Mutating a minibinder against NAD(P)H-dependent oxidoreductase subunit E

The target was NAD(P)H-dependent oxidoreductase subunit E from Bacillota: MNQRSCHCDKMKDERYLELKSYLEALTETDGMAMQILQEAQRIFGYLPLDVHKFIADNTRIPISELFGISTFYSQFSTSPKGKHQISVCLGTACYVKGAQKIVDKVADALDIKVGGTTTDGYFTLDAARCIGCCGLSPVMMIDEDVYANLLNVDAIPEILEKYRA

The starting binder had 70 residues: MEHLRRRILRLLRRLGYSRIELEVEEHRALKFEELVEQYIAESESPEARRRAMREKEEWYRRMIRSLEAQ

Predicted complex (target, then binder):
Amino acid sequence: MNQRSCHCDKMKDERYLELKSYLEALTETDGMAMQILQEAQRIFGYLPLDVHKFIADNTRIPISELFGISTFYSQFSTSPKGKHQISVCLGTACYVKGAQKIVDKVADALDIKVGGTTTDGYFTLDAARCIGCCGLSPVMMIDEDVYANLLNVDAIPEILEKYRA
Amino acid sequence: MEHLRRRILRLLRRLGYSRIELEVEEHRALKFEELVEQYIAESESPEARRRAMREKEEWYRRMIRSLEAQ
Repeated sequence: MNQRSCHCDKMKDERYLELKSYLEALTETDGMAMQILQEAQRIFGYLPLDVHKFIADNTRIPISELFGISTFYSQFSTSPKGKHQISVCLGTACYVKGAQKIVDKVADALDIKVGGTTTDGYFTLDAARCIGCCGLSPVMMIDEDVYANLLNVDAIPEILEKYRA
Repeated sequence: MEHLRRRILRLLRRLGYSRIELEVEEHRALKFEELVEQYIAESESPEARRRAMREKEEWYRRMIRSLEAQ
């Protein structure tokens, strides 16, 4: 029996079935774009284009609104995350230059820009104002590991190599 | 479309965004453009592609108007 190629391919994926069930349980989708994208990201891990199209096809939410929200808020990812998440605290204004040096060194060592993921899939680099360590600036986190008072950025390449094993 | 993204970044700089904050905003804009371009590439309709390109431009122009009002 042929698959129902015009609209059925996504219904074989349990993740799309779960998302469809969630969407069908909603009484109203107006003003729900944020919550819908949050649930979709929980189910899929990230928000590729096909997930955006699925939401738009199953709600009245314009796809341009979904694109805008998923790229504006840092909680959403439109690409698969790297194996290790690097987060640099931007801190207060007096620490911003320290954070800039850390981001620059990591980005250079990994040959990516902030927000990017390495081509080998090992690292994603992010920068955020609050990562729960405000008194320890300048701070870098890799997964759950905290590197506080990171004043000597020349140590960063050696730190990163610990995670490539 | 690159000129509109650059205009947004210049406006953000004038509003006091730091270099790292501008890099984060540039990354967000590039991801938005990437989603739109992927959608256009997968679209089978010339009219749908034209509409998506117009909506991308209008998104940036709305953002510029909002920033200029600040």

The binder's second helix lay across a largely helical site. At one end, binder Arg19 and Glu21 formed salt bridges with target Asp104 and Arg129, respectively. In the middle, binder Arg28, Phe32, Leu35 and Val36 covered the patch around target Phe67, Thr71 and Phe72, joined by Trp59 from the third helix. At the other end, binder Tyr39 and Glu42 met target Lys53. All structures and binding effects here were computed and would need experimental confirmation. Each design was compared with the baseline, meaning the best design up to that point.

Design 1 made Glu25→Met in the second helix, where the glutamate had no steady target contact. Our model suggested that this enhanced recognition of the target, and it became the baseline. Met25 packed against target Phe72, while binder Tyr39 lost touch with target Leu49. A flexible, nonpolar side chain probably suited the aromatic ring better than a carboxylate did.

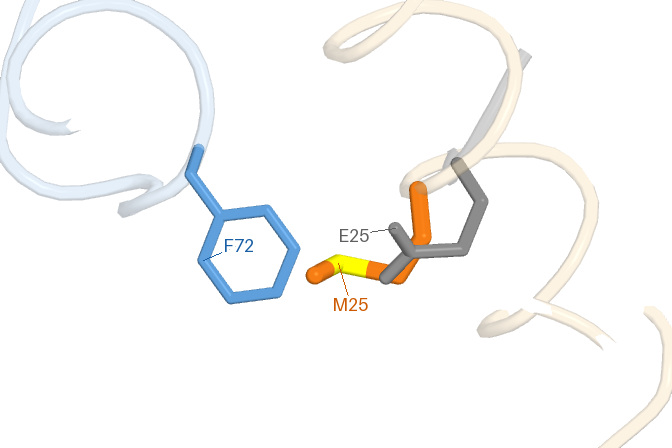
Glu25→Met beside target Phe72, with the old side chain gray, the new one orange and the target blue. Dashes in these pictures mark polar contacts in a single prediction; a bond that most other predictions lack is treated as absent in the text.

Design 2 tried Trp59→Tyr in the third helix, where the indole rested on target Glu65, Gly68 and Ile69. When it came to this mutation, predicted binding got worse. Tyrosine kept Glu65 and Gly68 but lost Ile69. The smaller ring likely covered this helix less well, even though binder Gln38 and Tyr39 picked up target Leu49.

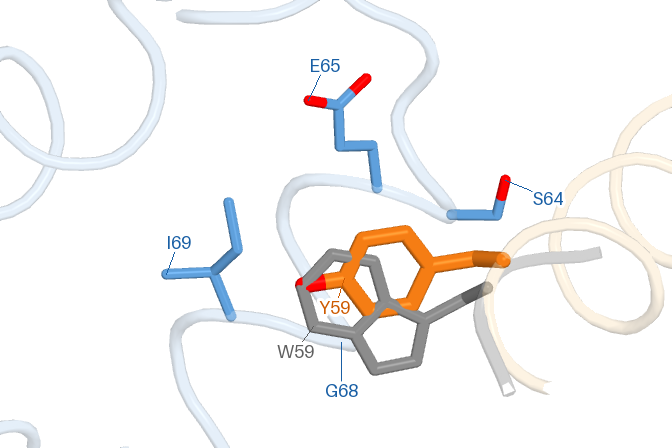
Trp59→Tyr with target Ser64, Glu65, Gly68 and Ile69.

Design 3 introduced Arg28→Glu, replacing a second-helix side chain that lay against target Thr71 and Phe72. Carrying it, the binder was expected to attach far less firmly. No reliable bound structure emerged. Glutamate reverses the charge and shortens the reach, and either could have mattered.

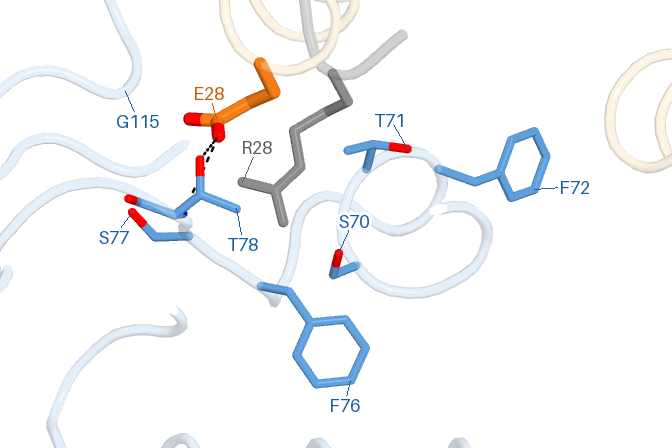
Arg28→Glu with target residues including Thr71, Phe72 and Phe76.

Design 4 made Phe32→Asn in the middle of the second helix, where the ring touched target Phe67, Gly68 and Thr71. With this included, the binder was predicted to fall far short of the baseline. It could not be placed with confidence, plausibly because a small polar amide was a poor substitute on this largely nonpolar patch.

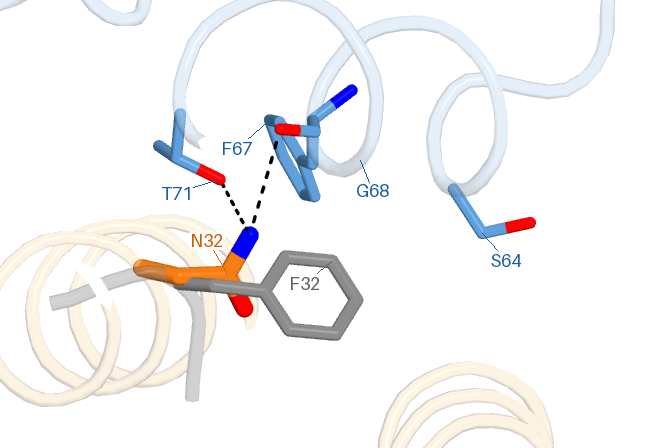
Phe32→Asn with target Ser64, Phe67, Gly68 and Thr71.

Design 5 replaced the same ring through Phe32→Leu. The computed classification was affinity-reducing. Leucine held on to target Phe67 and Thr71 but missed Gly68. Elsewhere, binder Trp59 lost target Glu65, while binder His27 and Leu35 gained contacts. Hydrophobic character apparently preserved the pose without replacing the ring's broad face.

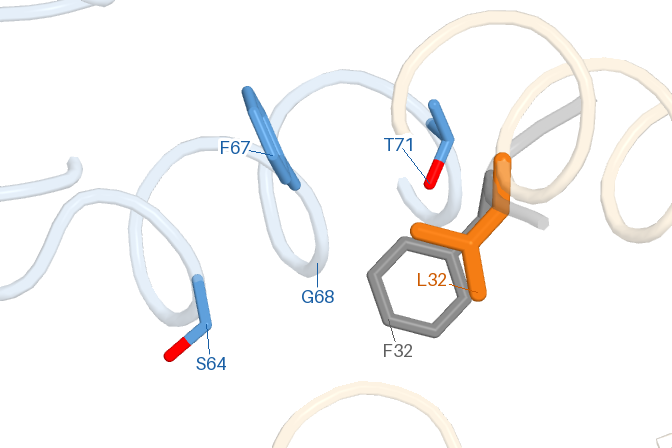
Phe32→Leu with target Ser64, Phe67, Gly68 and Thr71.

Design 6 carried Glu55→Arg in the third helix, where the glutamate only grazed target Pro62, Ile63 and Ser64. Our model suggested that this severely hindered recognition, and it gave no dependable pose. Such light contacts did not explain so large an effect.

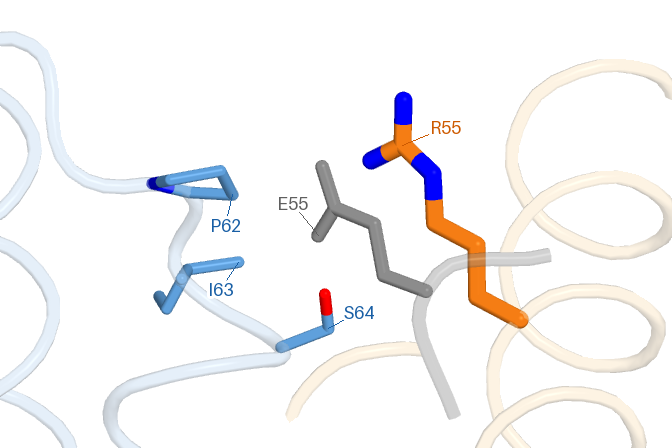
Glu55→Arg near target Pro62, Ile63 and Ser64.

Design 7 made Phe32→Gln over target Phe67, Gly68 and Thr71. Here, predicted binding got much worse, and the complex was left uncertain. Glutamine reaches farther than asparagine, but it presumably brought the same mismatch of a polar amide against a nonpolar surface.

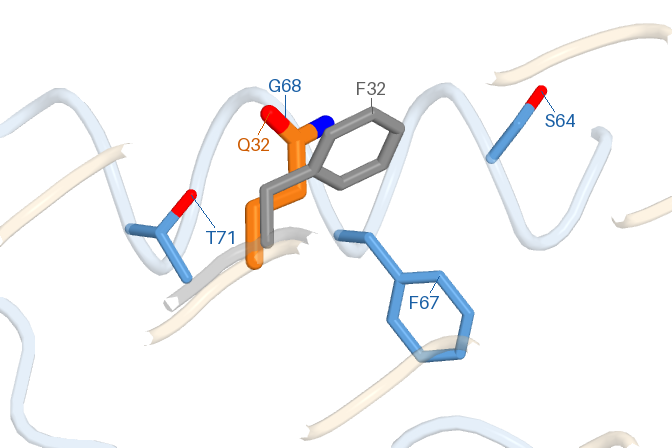
Phe32→Gln with target Ser64, Phe67, Gly68 and Thr71.

Design 8 tried Phe32→Ile against that same patch. With isoleucine, the binder was expected to hold on far less firmly, and no convincing pose appeared. Since its isomer leucine had kept a pose, shape seemed to matter: branching next to the backbone may have fitted the helix or the patch poorly.

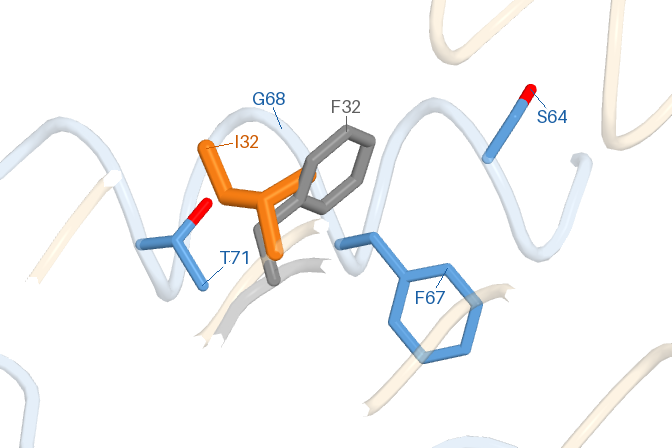
Phe32→Ile with target Ser64, Phe67, Gly68 and Thr71.

Design 9 introduced Trp59→Phe, at the indole lying on target Glu65, Gly68 and Ile69. As long as this was included, the binder was predicted to underperform the baseline. Of those partners only Gly68 remained, although binder Tyr39 regained target Leu49. As with tyrosine, a single ring probably spanned too little surface.

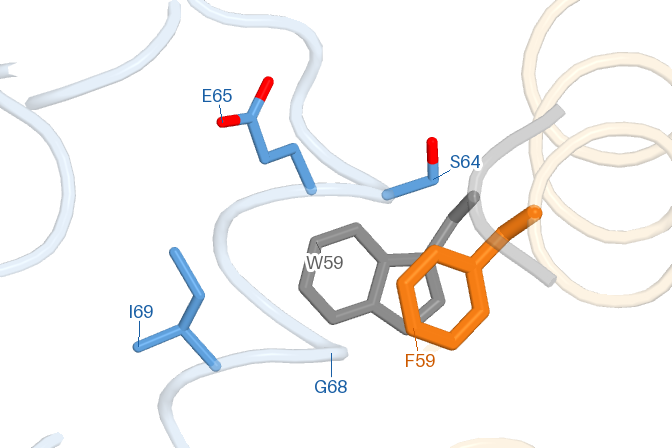
Trp59→Phe with target Ser64, Glu65, Gly68 and Ile69.

Design 10 made Arg28→Tyr, where arginine contacted target Thr71 and Phe72. The prediction classed this mutant as strongly affinity-reducing, with no trustworthy placement. A rigid ring apparently could not stand in for arginine's flexible chain and positively charged, hydrogen-bonding tip.

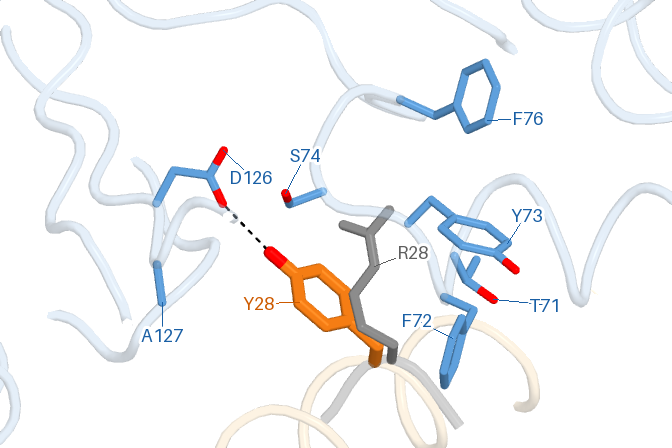
Arg28→Tyr with target residues including Thr71, Phe72 and Asp126.

Design 11 combined Arg19→Phe, Glu21→Ile and Arg28→Gln in the second helix. Arg19 had hydrogen-bonded to target Gln100, Glu21 had touched target Leu90 and paired with Arg129, and Arg28 had lain on target Thr71 and Phe72. Our model suggested that the trio greatly hindered recognition. The pose was unresolved and the blame could not be divided, though the result matched the other Arg28 replacements.

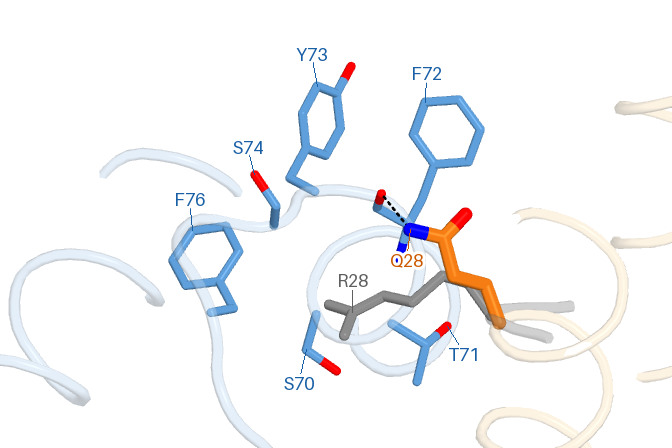
Arg28→Gln with target residues including Thr71, Phe72 and Ser74.

Design 12 combined Ser18→Val, Phe32→Ser and Tyr39→Phe. Ser18, in a loop, had brushed target Val96; Phe32 had covered target Phe67, Gly68 and Thr71; and Tyr39 had met target Lys53, Ile63 and Phe67. For this combination, computed binding got much worse, with no credible complex. Losing the Phe32 ring was a plausible cause, but the mutations were not separated.

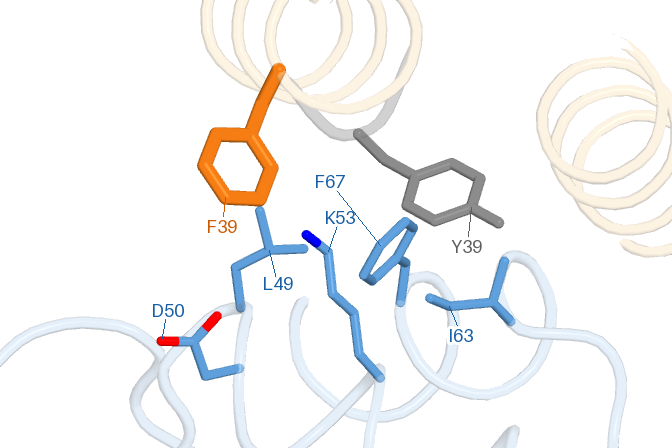
Tyr39→Phe, laid onto the earlier design's pose, near target Lys53, Ile63 and Phe67.

Design 13 made Leu35→Tyr in the second helix, where leucine touched target Phe67 and Thr78. Carrying it, the binder was expected to attach about as firmly as before, so the baseline stayed. Tyrosine added packing with target Leu49 and His52 and hydrogen bonds to the backbone of target Leu47 and Thr78. The cost of stripping water from its hydroxyl may have offset those gains.

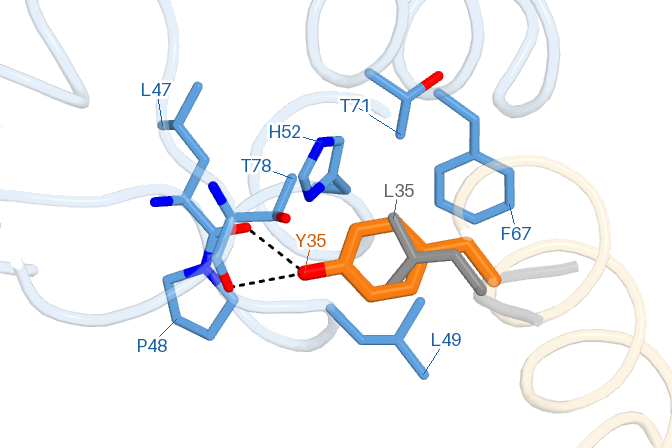
Leu35→Tyr with target residues including Leu47, His52, Phe67 and Thr78.

Design 14 tried Glu21→Tyr, where glutamate packed against target Leu90 and formed a salt bridge with Arg129. With this included, the binder was predicted to outbind the baseline, and Tyr21 was carried forward with Met25. The tyrosine itself only skimmed Arg129. However, binder Ala29 and Phe32 now reached target Phe72, and binder Glu55 hydrogen-bonded to the backbone of target Ser64, so the benefit may have come from altered seating.

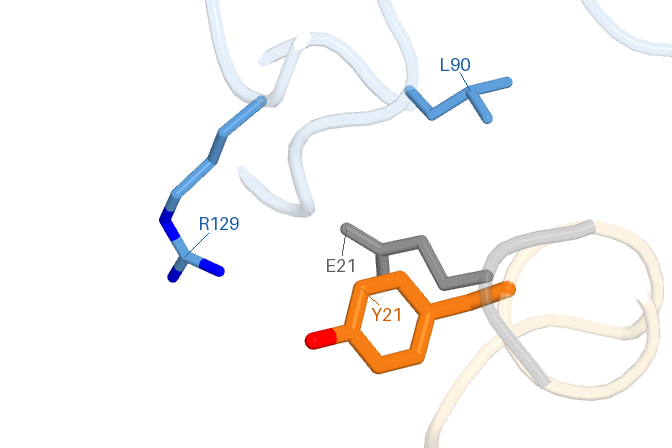
Glu21→Tyr with target Leu90 and Arg129.

Design 15 applied Trp59→Tyr to this new baseline, in which the indole touched target Glu65, Gly68, Ile69 and Phe72. The computed classification was strongly affinity-reducing, and no pose could be trusted. The penalty exceeded that in design 2, perhaps because this seating depended more on the indole's breadth.

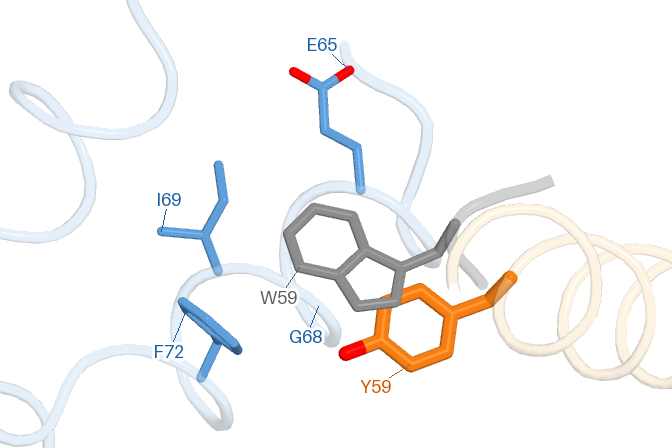
Trp59→Tyr with target Glu65, Gly68, Ile69 and Phe72.

Design 16 made Glu47→Arg at a third-helix position with no lasting target contact. Our model suggested that recognition was essentially unaffected, and the mutation was not kept. Arginine found no steady partner either, which probably explained why the charge reversal was tolerated.

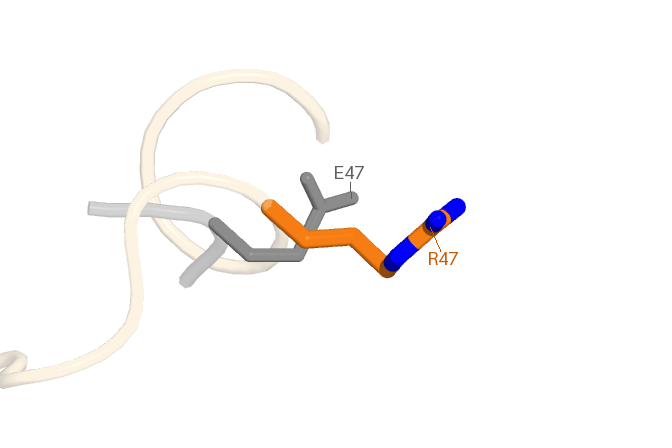
Glu47→Arg, with no target residue close enough to draw.

Design 17 combined the reversion Tyr21→Glu with Ala48→Glu and Lys56→Gly in the third helix. Tyr21 had lightly touched target Arg129, Ala48 had no stable partner, and Lys56 had grazed target Ser64. When it came to this set, predicted binding got better, and it became the baseline. Glu21 recovered target Leu90 and the Arg129 salt bridge, while Glu48 made no steady contact and Gly56 only brushed Ser64. Binder Tyr39 regained target Leu49, and binder Glu55 lost its hydrogen bond. Since tyrosine had earlier beaten glutamate at position 21, the third-helix pair may have contributed, but the contacts did not show how, and no single mutation could be credited.

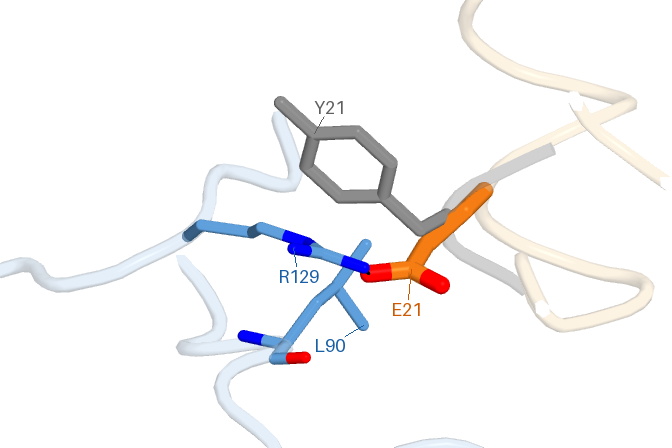
Tyr21→Glu with target Leu90 and Arg129.

Design 18 combined Glu21→Phe, Ala29→Arg and Phe32→His. Glu21 had engaged target Leu90 and Arg129, Ala29 had sat against target Phe72, and Phe32 had spanned target Phe67, Gly68, Thr71 and Phe72. Carrying these, the binder was expected to attach far less firmly. Phe21 merely grazed Leu90, Arg29 had no steady partner, and His32 kept only Phe67 and Thr71. Binder Arg28 and Tyr60 also lost their packing against target Phe72. Uncovering that ring and losing the salt bridge were plausible causes, though neither was isolated.

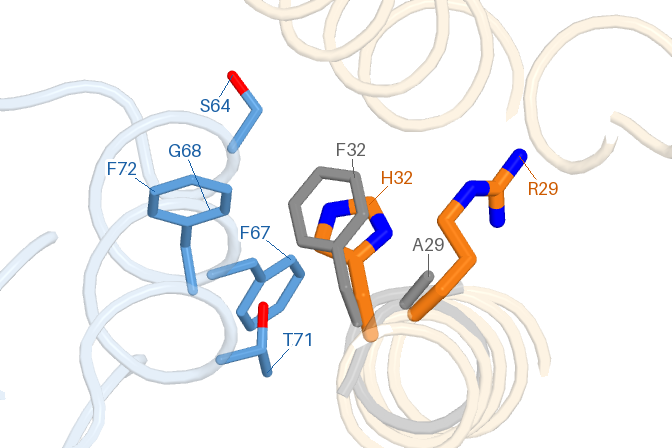
Phe32→His and Ala29→Arg with target residues including Phe67, Thr71 and Phe72.

Design 19 made Leu35→Phe, where leucine now touched target Leu49, Phe67 and Thr78. With this included, the binder was predicted to track the baseline closely, so leucine stayed. The ring added target Pro48, His52 and Thr71, while binder Tyr39 lost target Leu49. As with tyrosine, there seemed to be room for a ring but little reward for it.

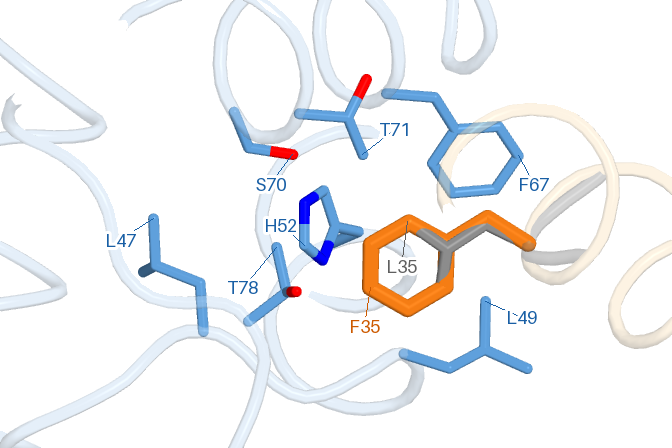
Leu35→Phe with target residues including Leu49, His52, Phe67 and Thr78.

The best overall was design 17, which differed from the start by Glu25→Met, Ala48→Glu and Lys56→Gly and was predicted to bind far better, with a confidently modelled interface: MEHLRRRILRLLRRLGYSRIELEVMEHRALKFEELVEQYIAESESPEERRRAMREGEEWYRRMIRSLEAQ

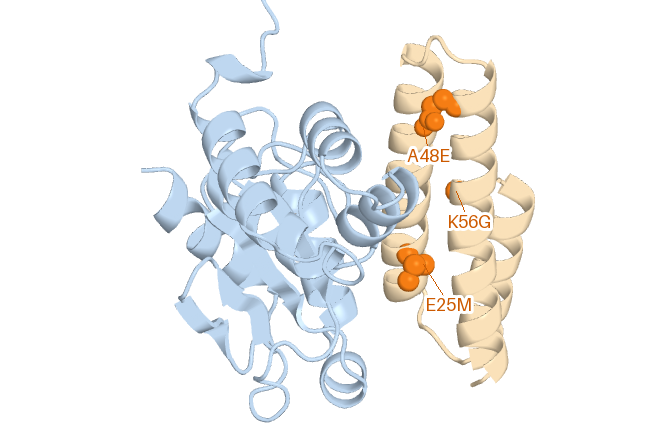
The final complex, with the target pale blue, the binder pale orange and the side chains that differ from the start as orange spheres.

Taken together, the predictions favored broad, mostly nonpolar coverage of the target helix from Phe67 to Phe72. On the binder, that meant phenylalanine at 32, tryptophan at 59, methionine at 25 and arginine at 28, which also hydrogen-bonded to the backbone of target Phe72. Leucine was enough at 35, where rings added contacts without improving predicted binding.

Around that core, the favored design packed Ile20 against target Leu90 and Val103, and Val36 and Tyr39 against target Phe67. Binder Arg19, Glu21 and Glu42 paired with target Asp104, Arg129 and Lys53, respectively. Of these flanking positions only 21 was varied alone, and its salt bridge appeared dispensable. The predictions argued against polar or aliphatic replacements at 32, smaller rings at 59, giving up Arg28, and putting arginine at 55.